# Reading a nanobody's interface with ImmA, edit by edit

The starting design was a 119-residue nanobody (VHH) with no well-defined position on its target, the metallopeptidase ImmA from Clostridia. Every structure and binding effect described here was inferred by computation rather than observed.

Target sequence: MRKVIINEVNRLIKTYHTRNPFEIAEMMNIEIVYHNLGNLKGYYFYQSRFRFIVINENISEEMQTVICAHELGHDRFHQHLAKNDPIKEFTLFDVTSKPEREANLFTAELLIPDESIMCLVHGECTYSYIAAQLNVPIEIVDFKSQILKYKGYEINSLNISKGNFLKH

Starting nanobody: QVQLQESGGGLVQPGGSLRLSCAASGFKMSNYAMSWVRQAPGEGREWVSSITPLGYHTYYADSVKGRFTIARDNVKNTLYLLMDSLKSDDTAVYYCARVINRLGIVHSWGQGTQVTVSS

Co-folded model of the target and the binder:
Amino acid sequence: MRKVIINEVNRLIKTYHTRNPFEIAEMMNIEIVYHNLGNLKGYYFYQSRFRFIVINENISEEMQTVICAHELGHDRFHQHLAKNDPIKEFTLFDVTSKPEREANLFTAELLIPDESIMCLVHGECTYSYIAAQLNVPIEIVDFKSQILKYKGYEINSLNISKGNFLKH
Amino acid sequence: QVQLQESGGGLVQPGGSLRLSCAASGFKMSNYAMSWVRQAPGEGREWVSSITPLGYHTYYADSVKGRFTIARDNVKNTLYLLMDSLKSDDTAVYYCARVINRLGIVHSWGQGTQVTVSS
């Protein structure tokens, strides 16, 4: 599954010439909607042949970007799960559900170029340095390091906290 | 508070051109699809054109395709309608509208700008 995710991200970047998930979604005719969603971070659904990414207007722009990329991952791999009910995101970075792990790996591969975190391979930086440099949650850096390990890189042994801080 | 202010209308001869502008305030225009709608005297409102939040897709009513161009400048929070090859049938008040979702709704309008095409 990691190979399929990597290949799809590479295809999207080659096709649309951007890593920006908002631009990719729009060019793919996915409608992005901002609304007050209370505790819900966002959702993805498929209705009457239209595809929607709905993003909570009250979360940070950093998190809105993560949500957009995450829901785009569901569009690429989990459309069938959204046929009758939206895929709702009360909790990000869920590692217990296969569809959510796949969407988080997609998010990390889309938002973080390999070259931008090679300092982890060379032992020259911390995960928190990269998260701050790239303006992404540290959990996304952890998911990206899992992709690098899959590609055969050795990563510095510093452990990353689980992504439970957004759990509901 | 959401506000939309249209401008750039006027009197023009058939075959002429105009550029309409819509200055938006009170919201981040790059989060929303935007539309132009027109209303001729004694008629209901007619959808003219729409543009997606980042501008990658544009849509036109059949009556204006090939003659009108919708554009947006998200840095200036401004929507445009470039109208070429104007016809008398294009005479109307033109309104800028914020579209909230594809189920069709709205829904803030400006006061409109008059376009008159007469020989």

Residues are numbered sequentially along each chain, without an antibody numbering scheme. Each candidate was built on the best design so far, called the reference, and compared with it. The edits fell in and around the nanobody's three binding loops, CDR1, CDR2 and CDR3.

## CDR2 and its neighbouring loops

The first candidate carried Y56->F in CDR2, which, according to the structural model, decreased binding to the target. The edit kept the aromatic ring and removed its hydroxyl group. Neither version could be placed reliably on ImmA, so the loss could not be traced to a particular hydrogen bond.

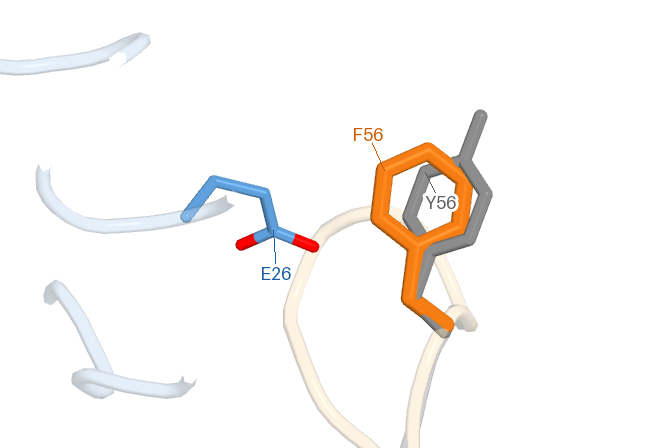
Y56->F near target E26, with the old binder overlaid on the new pose, the old side chain in gray, the new one in orange and the target in blue. The close-ups each come from a single predicted structure, whose polar contacts are dashed; the discussion ignores those that don't recur across predictions.

Predicted affinity for the H57->F/R102->Q variant went down. A polar ring in CDR2 became a hydrophobic one, while CDR3 gave up a positive charge. With the placement still uncertain, there were no dependable contacts to explain the result.

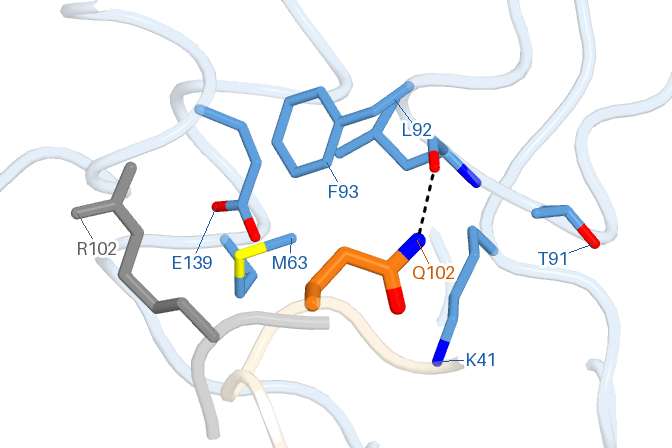
R102->Q with target K41, M63, T91, L92, F93 and E139, the old binder overlaid on the new pose.

The R102->Y variant was expected to bind more weakly than the reference. A flexible, charged side chain in CDR3 gave way to a neutral aromatic one, and the nanobody again found no settled site.

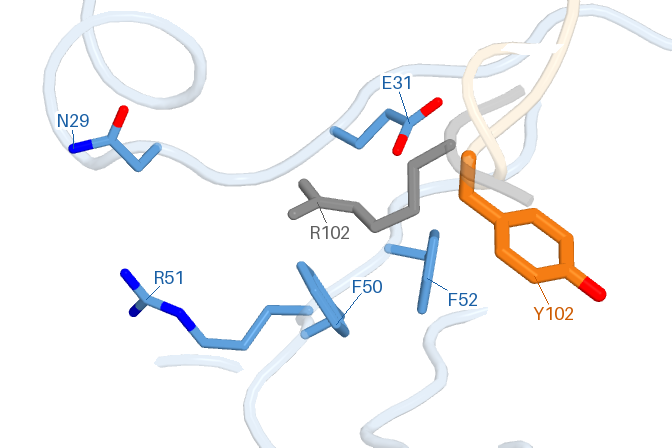
R102->Y among target N29, E31, F50, R51 and F52.

Following T52->N in CDR2, the binder was predicted to hold the target less tightly. Asparagine is polar like threonine, but it reaches further and favors different backbone shapes. The modelled complex was too uncertain to show whether either difference mattered.

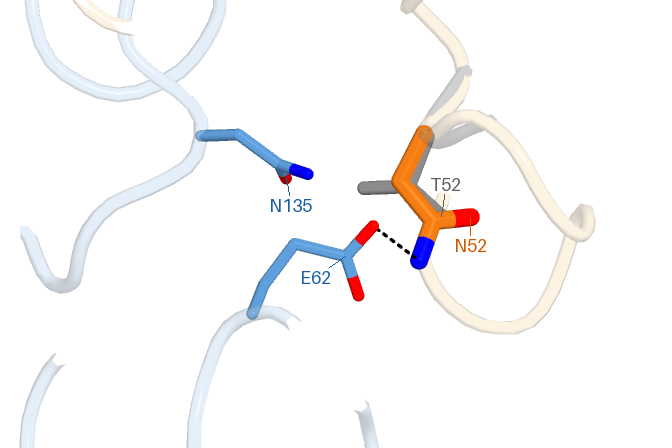
T52->N with target E62 and N135, the old binder overlaid on the new pose.

In the model, Y56->H/N101->D decreased binding. This pair put a smaller, more polar ring in CDR2 and a negative charge in CDR3. No reliable interface emerged to explain the decline.

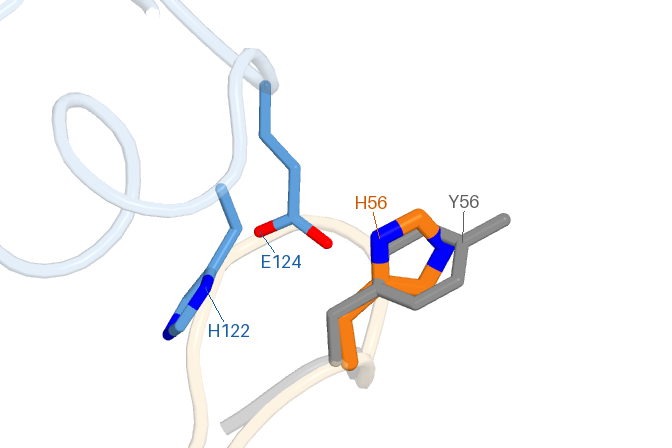
Y56->H with target H122 and E124, the old binder superimposed on the new pose.

Computed affinity for N31->D/P53->A fell. The edits added an acid to CDR1 and removed proline's backbone constraint from CDR2, leaving the nanobody's position unresolved.

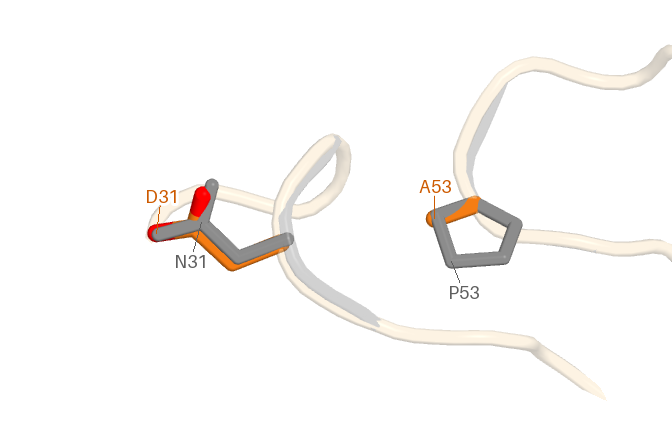
N31->D/P53->A, with the old binder overlaid on the new pose and no target residue near enough to draw.

The Y56->A/I100->V candidate was expected to show weaker binding than the reference. Both edits trimmed side chains, taking a ring from CDR2 and a single carbon from CDR3. There were still no trustworthy contacts to interpret, and the starting design remained the reference.

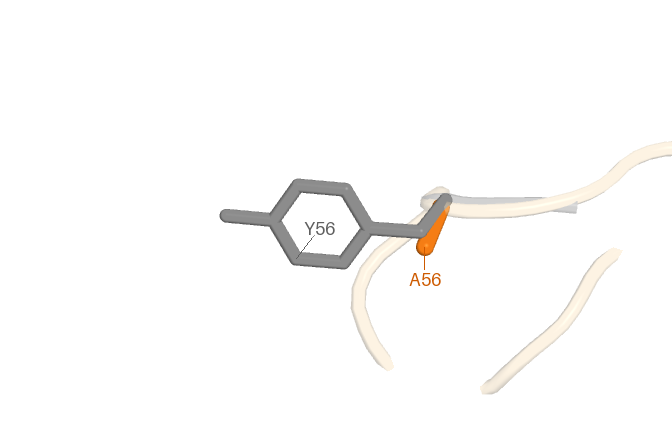
Y56->A, with the old binder superimposed on the new pose and no target residue within drawing range.

## The middle of CDR3, alongside CDR2

Following N101->L in CDR3, the binder was predicted to bind far more tightly. Where the asparagine version had no settled position, L101 formed a hydrogen bond from its backbone to E31, on a strand of the target. Its binder neighbours lay close by, with I100 against target V33, R102 against E31, F50 and F52, and L103 against F52.

The contacts did not explain why leucine helped, since asparagine has the same backbone atoms. One possibility is that leucine favored a loop shape that presented those atoms to the strand. This candidate became the reference.

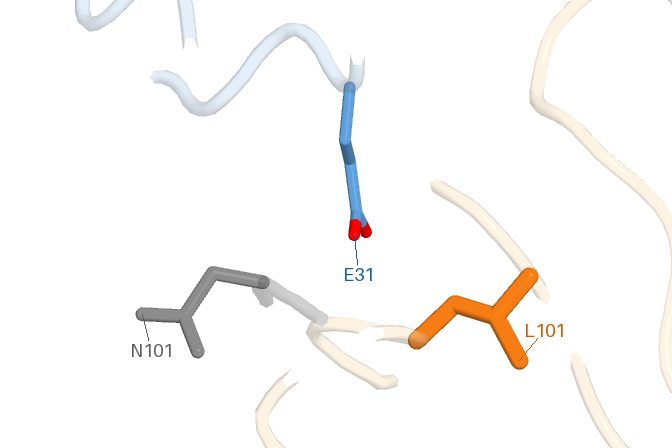
N101->L beside target E31, with the old binder overlaid on the new pose.

According to the structural model, P53->L/L103->W greatly decreased binding. In the reference, P53 in CDR2 had only grazed E26 on a target helix, while L103 in CDR3 rested against target F52. With both enlarged, the nanobody could no longer be placed with confidence. Crowding or a change in loop shape could have been responsible, though neither edit could be blamed alone.

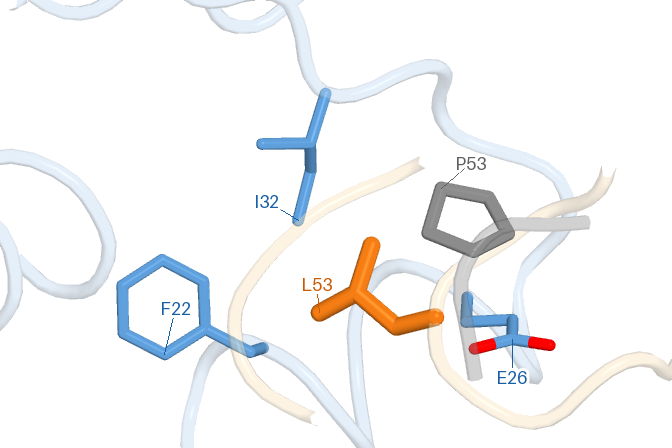
P53->L with target F22, E26 and I32.

Predicted affinity for P53->N/R102->Y went up. In place of proline's glancing contact, N53 hydrogen-bonded through its backbone to target E26 and also bonded to the backbone of target I32. That fits the chemistry, as asparagine has both the backbone NH that proline lacks and an amide side chain suited to pairing with an exposed strand.

In CDR3, Y102 kept arginine's backbone bond to target E31 and its packing against E31, F50 and F52. The new bonds pointed toward position 53, but this candidate could not separate the edits. Both were carried into the new reference.

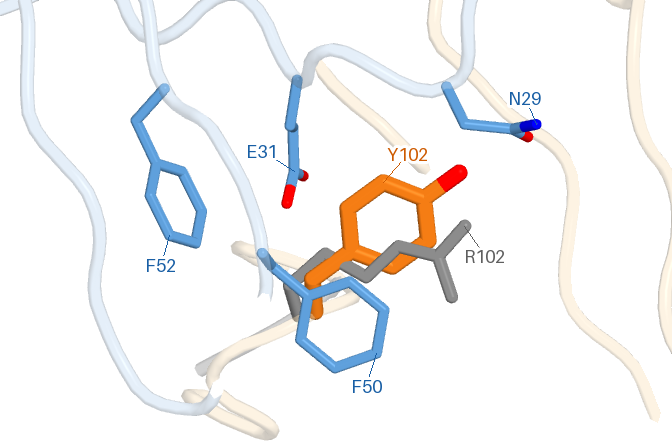
R102->Y with target N29, E31, F50 and F52.

On this background, Y56->F was expected to bind on par with the reference. Either ring lay against E23, E26 and M27 of the target helix, and the binder's backbone bond to E26 survived. The ring therefore seemed to supply the packing, with little help from the hydroxyl. The same edit had been unfavorable in the starting design, so this tolerance depended on context. The reference kept Y56.

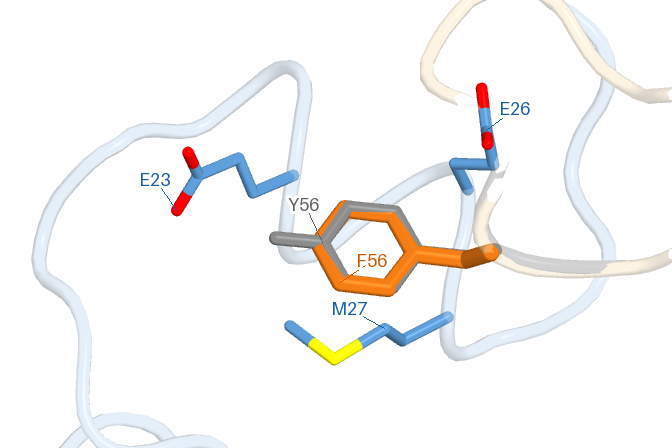
Y56->F beside target E23, E26 and M27.

## CDR3 against the target's strands

Following Y102->V, the binder was predicted to bind far less tightly. Valine preserved the backbone bond to target E31 and the packing against E31 and F50, but no longer reached F52. A short, branched side chain probably covered too little of this aromatic patch. Binder Y56 gained a hydrogen bond to target E23, which evidently did not compensate.

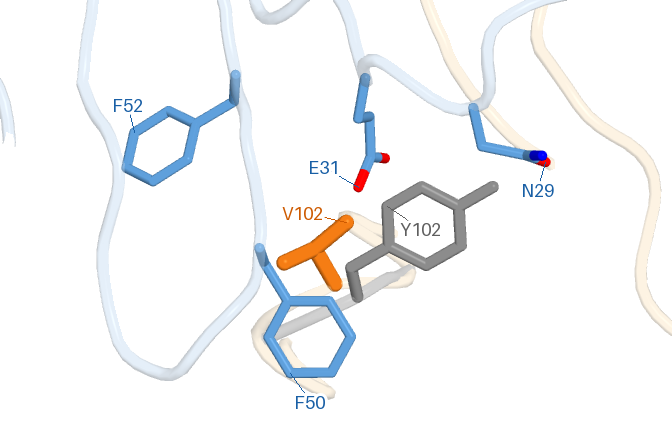
Y102->V with target N29, E31, F50 and F52.

In the model, Y59->W/L101->R sharply decreased binding. Y59, at the end of CDR2, had brushed target N29, whereas tryptophan made no consistent contact. R101 retained the backbone bond to target E31, but the nanobody shifted, pulling its Y102 off target F50 and its L103 off target F52.

An arginine near a glutamate might look attractive, yet no salt bridge appeared. The lost aromatic packing was a plausible cause of the decline, although either edit could have set off the shift.

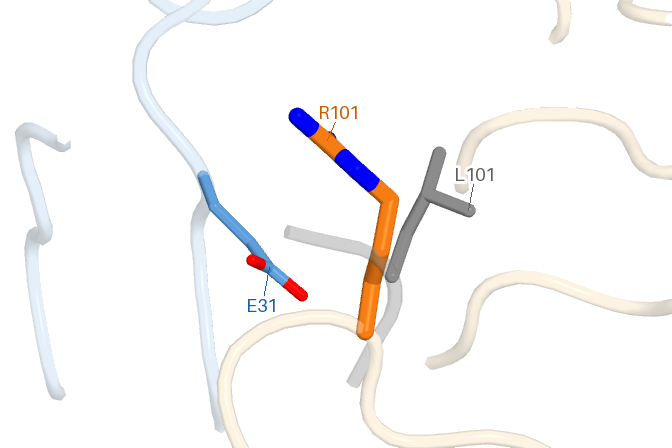
L101->R beside target E31.

Computed affinity for I100->L/Y102->Q dropped steeply. L100 lay against target V33 just as isoleucine had, and Q102 kept the backbone bond to E31 and the packing against E31, F50 and F52. The unchanged partners left the loss unexplained. A polar amide may have suited the phenylalanines poorly, or leucine's different branching may have spoiled the fit. Neither edit was kept.

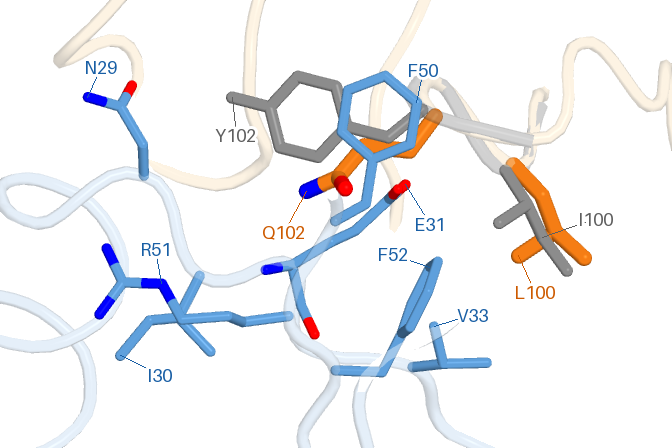
I100->L/Y102->Q with target residues including E31, V33, F50 and F52.

## The CDR1 side of the interface

The N31->K/Y32->M variant was expected to bind more strongly than the reference. Binder N31 had rested against target Y34. Lysine kept that contact and added a salt bridge to E61 and a hydrogen bond to Q64, both on a target helix. Its shape suits such a site, because the hydrocarbon stem can lie along a ring while the charged tip reaches polar partners beyond.

Binder Y32 had only skimmed target Y34 and E57, and M32 had no lasting contact. Over in CDR3, Y102 gained packing and a hydrogen bond with N29, in a target loop. Lysine offered the most visible explanation, but an indirect contribution from methionine could not be excluded. Both edits joined the reference.

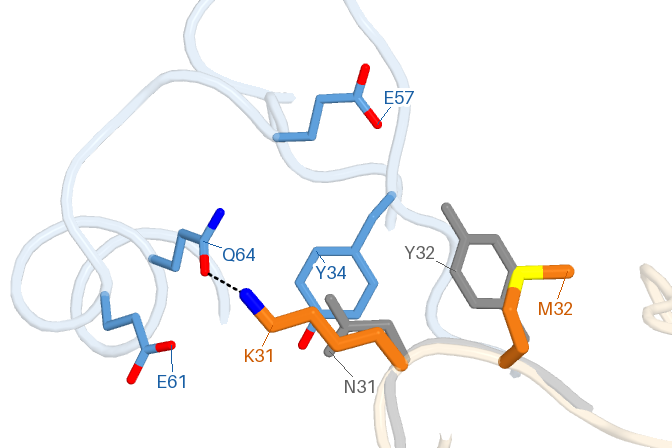
N31->K/Y32->M with target Y34, E57, E61 and Q64.

## The target's F50 and F52 patch

Following Y102->R, the binder was predicted to bind about as tightly as the reference. Arginine lost tyrosine's contacts with target N29 and its packing against E31, but kept the backbone bond to E31 and still lay against F50 and F52. Its long chain and flat guanidinium group could plausibly stand in for a ring there.

Since this edit restored the original residue at little apparent cost, it also suggested that P53->N had driven the earlier paired gain, although CDR1 had changed in between. The reference kept Y102.

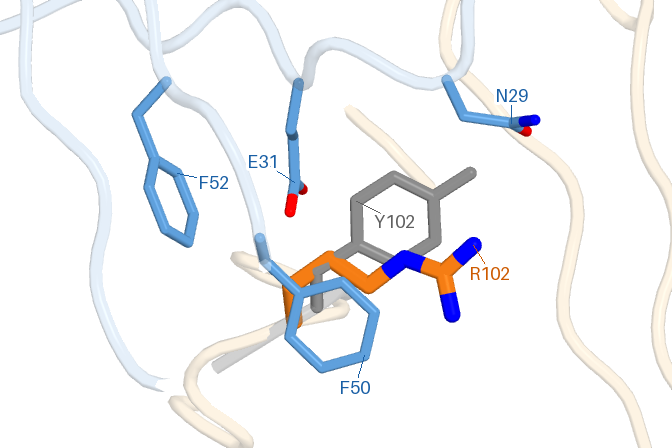
Y102->R among target N29, E31, F50 and F52.

According to the structural model, Y102->L/L103->F greatly decreased binding. L102 kept the backbone bond to target E31 and contact with F50 and F52, while F103 met F52 as leucine had. The N29 contacts and E31 packing disappeared, but arginine had shed those without a clear penalty, so they did not account for the result. Leucine may have offered too little flat surface at 102, or phenylalanine may have fitted poorly at 103. The reference stayed as it was.

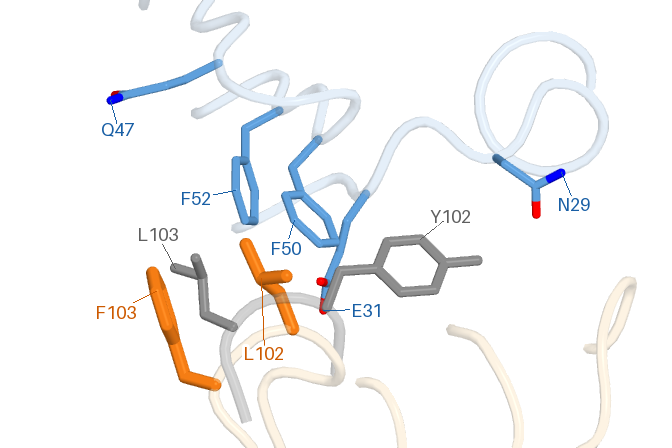
Y102->L/L103->F with target N29, E31, Q47, F50 and F52.

## The whole interface

The best design overall carried N31->K/Y32->M/P53->N/N101->L/R102->Y. It was predicted to bind far better than the starting design, and its interface was modelled with confidence.

Final nanobody: QVQLQESGGGLVQPGGSLRLSCAASGFKMSKMAMSWVRQAPGEGREWVSSITNLGYHTYYADSVKGRFTIARDNVKNTLYLLMDSLKSDDTAVYYCARVILYLGIVHSWGQGTQVTVSS

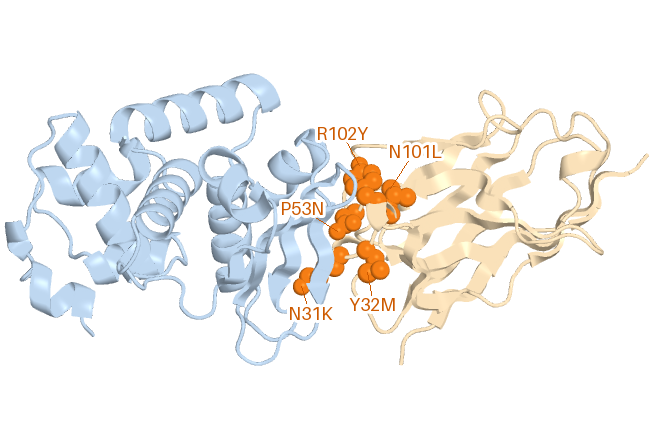
The whole final complex, with the target in pale blue, the binder in pale orange and the side chains that differ from the start as orange spheres.

The predictions favored a CDR3 lying along the target's strands, with the backbone at binder positions 101 and 102 bonded to target E31. Leucine at 101 gave the only large gain from a single edit. Position 102 did best with a long side chain ending in a flat group, tyrosine or arginine, spanning target F50 and F52. On either side, the aliphatic I100 and L103 met target V33 and F52.

In CDR2, the favored arrangement centred on target E26, which received hydrogen bonds from binder residues T52 through H57. Asparagine at 53 also reached the backbone of target I32, and H57 bonded to target N29. Binder L54 and an aromatic ring at 56, either tyrosine or phenylalanine, covered the helix. In CDR1, the best design placed lysines at 28 and 31 against target E61.

The predictions argued against shortening binder position 102 to valine. Less directly, because they came in paired edits, they also argued against glutamine or leucine at 102, large aromatics at 103, arginine at 101, tryptophan at 59 and leucine at 53 or 100. Overall, they favored a binder that combined backbone hydrogen bonds to target E26 and E31 with broad coverage of F50 and F52 and positive charge near E61.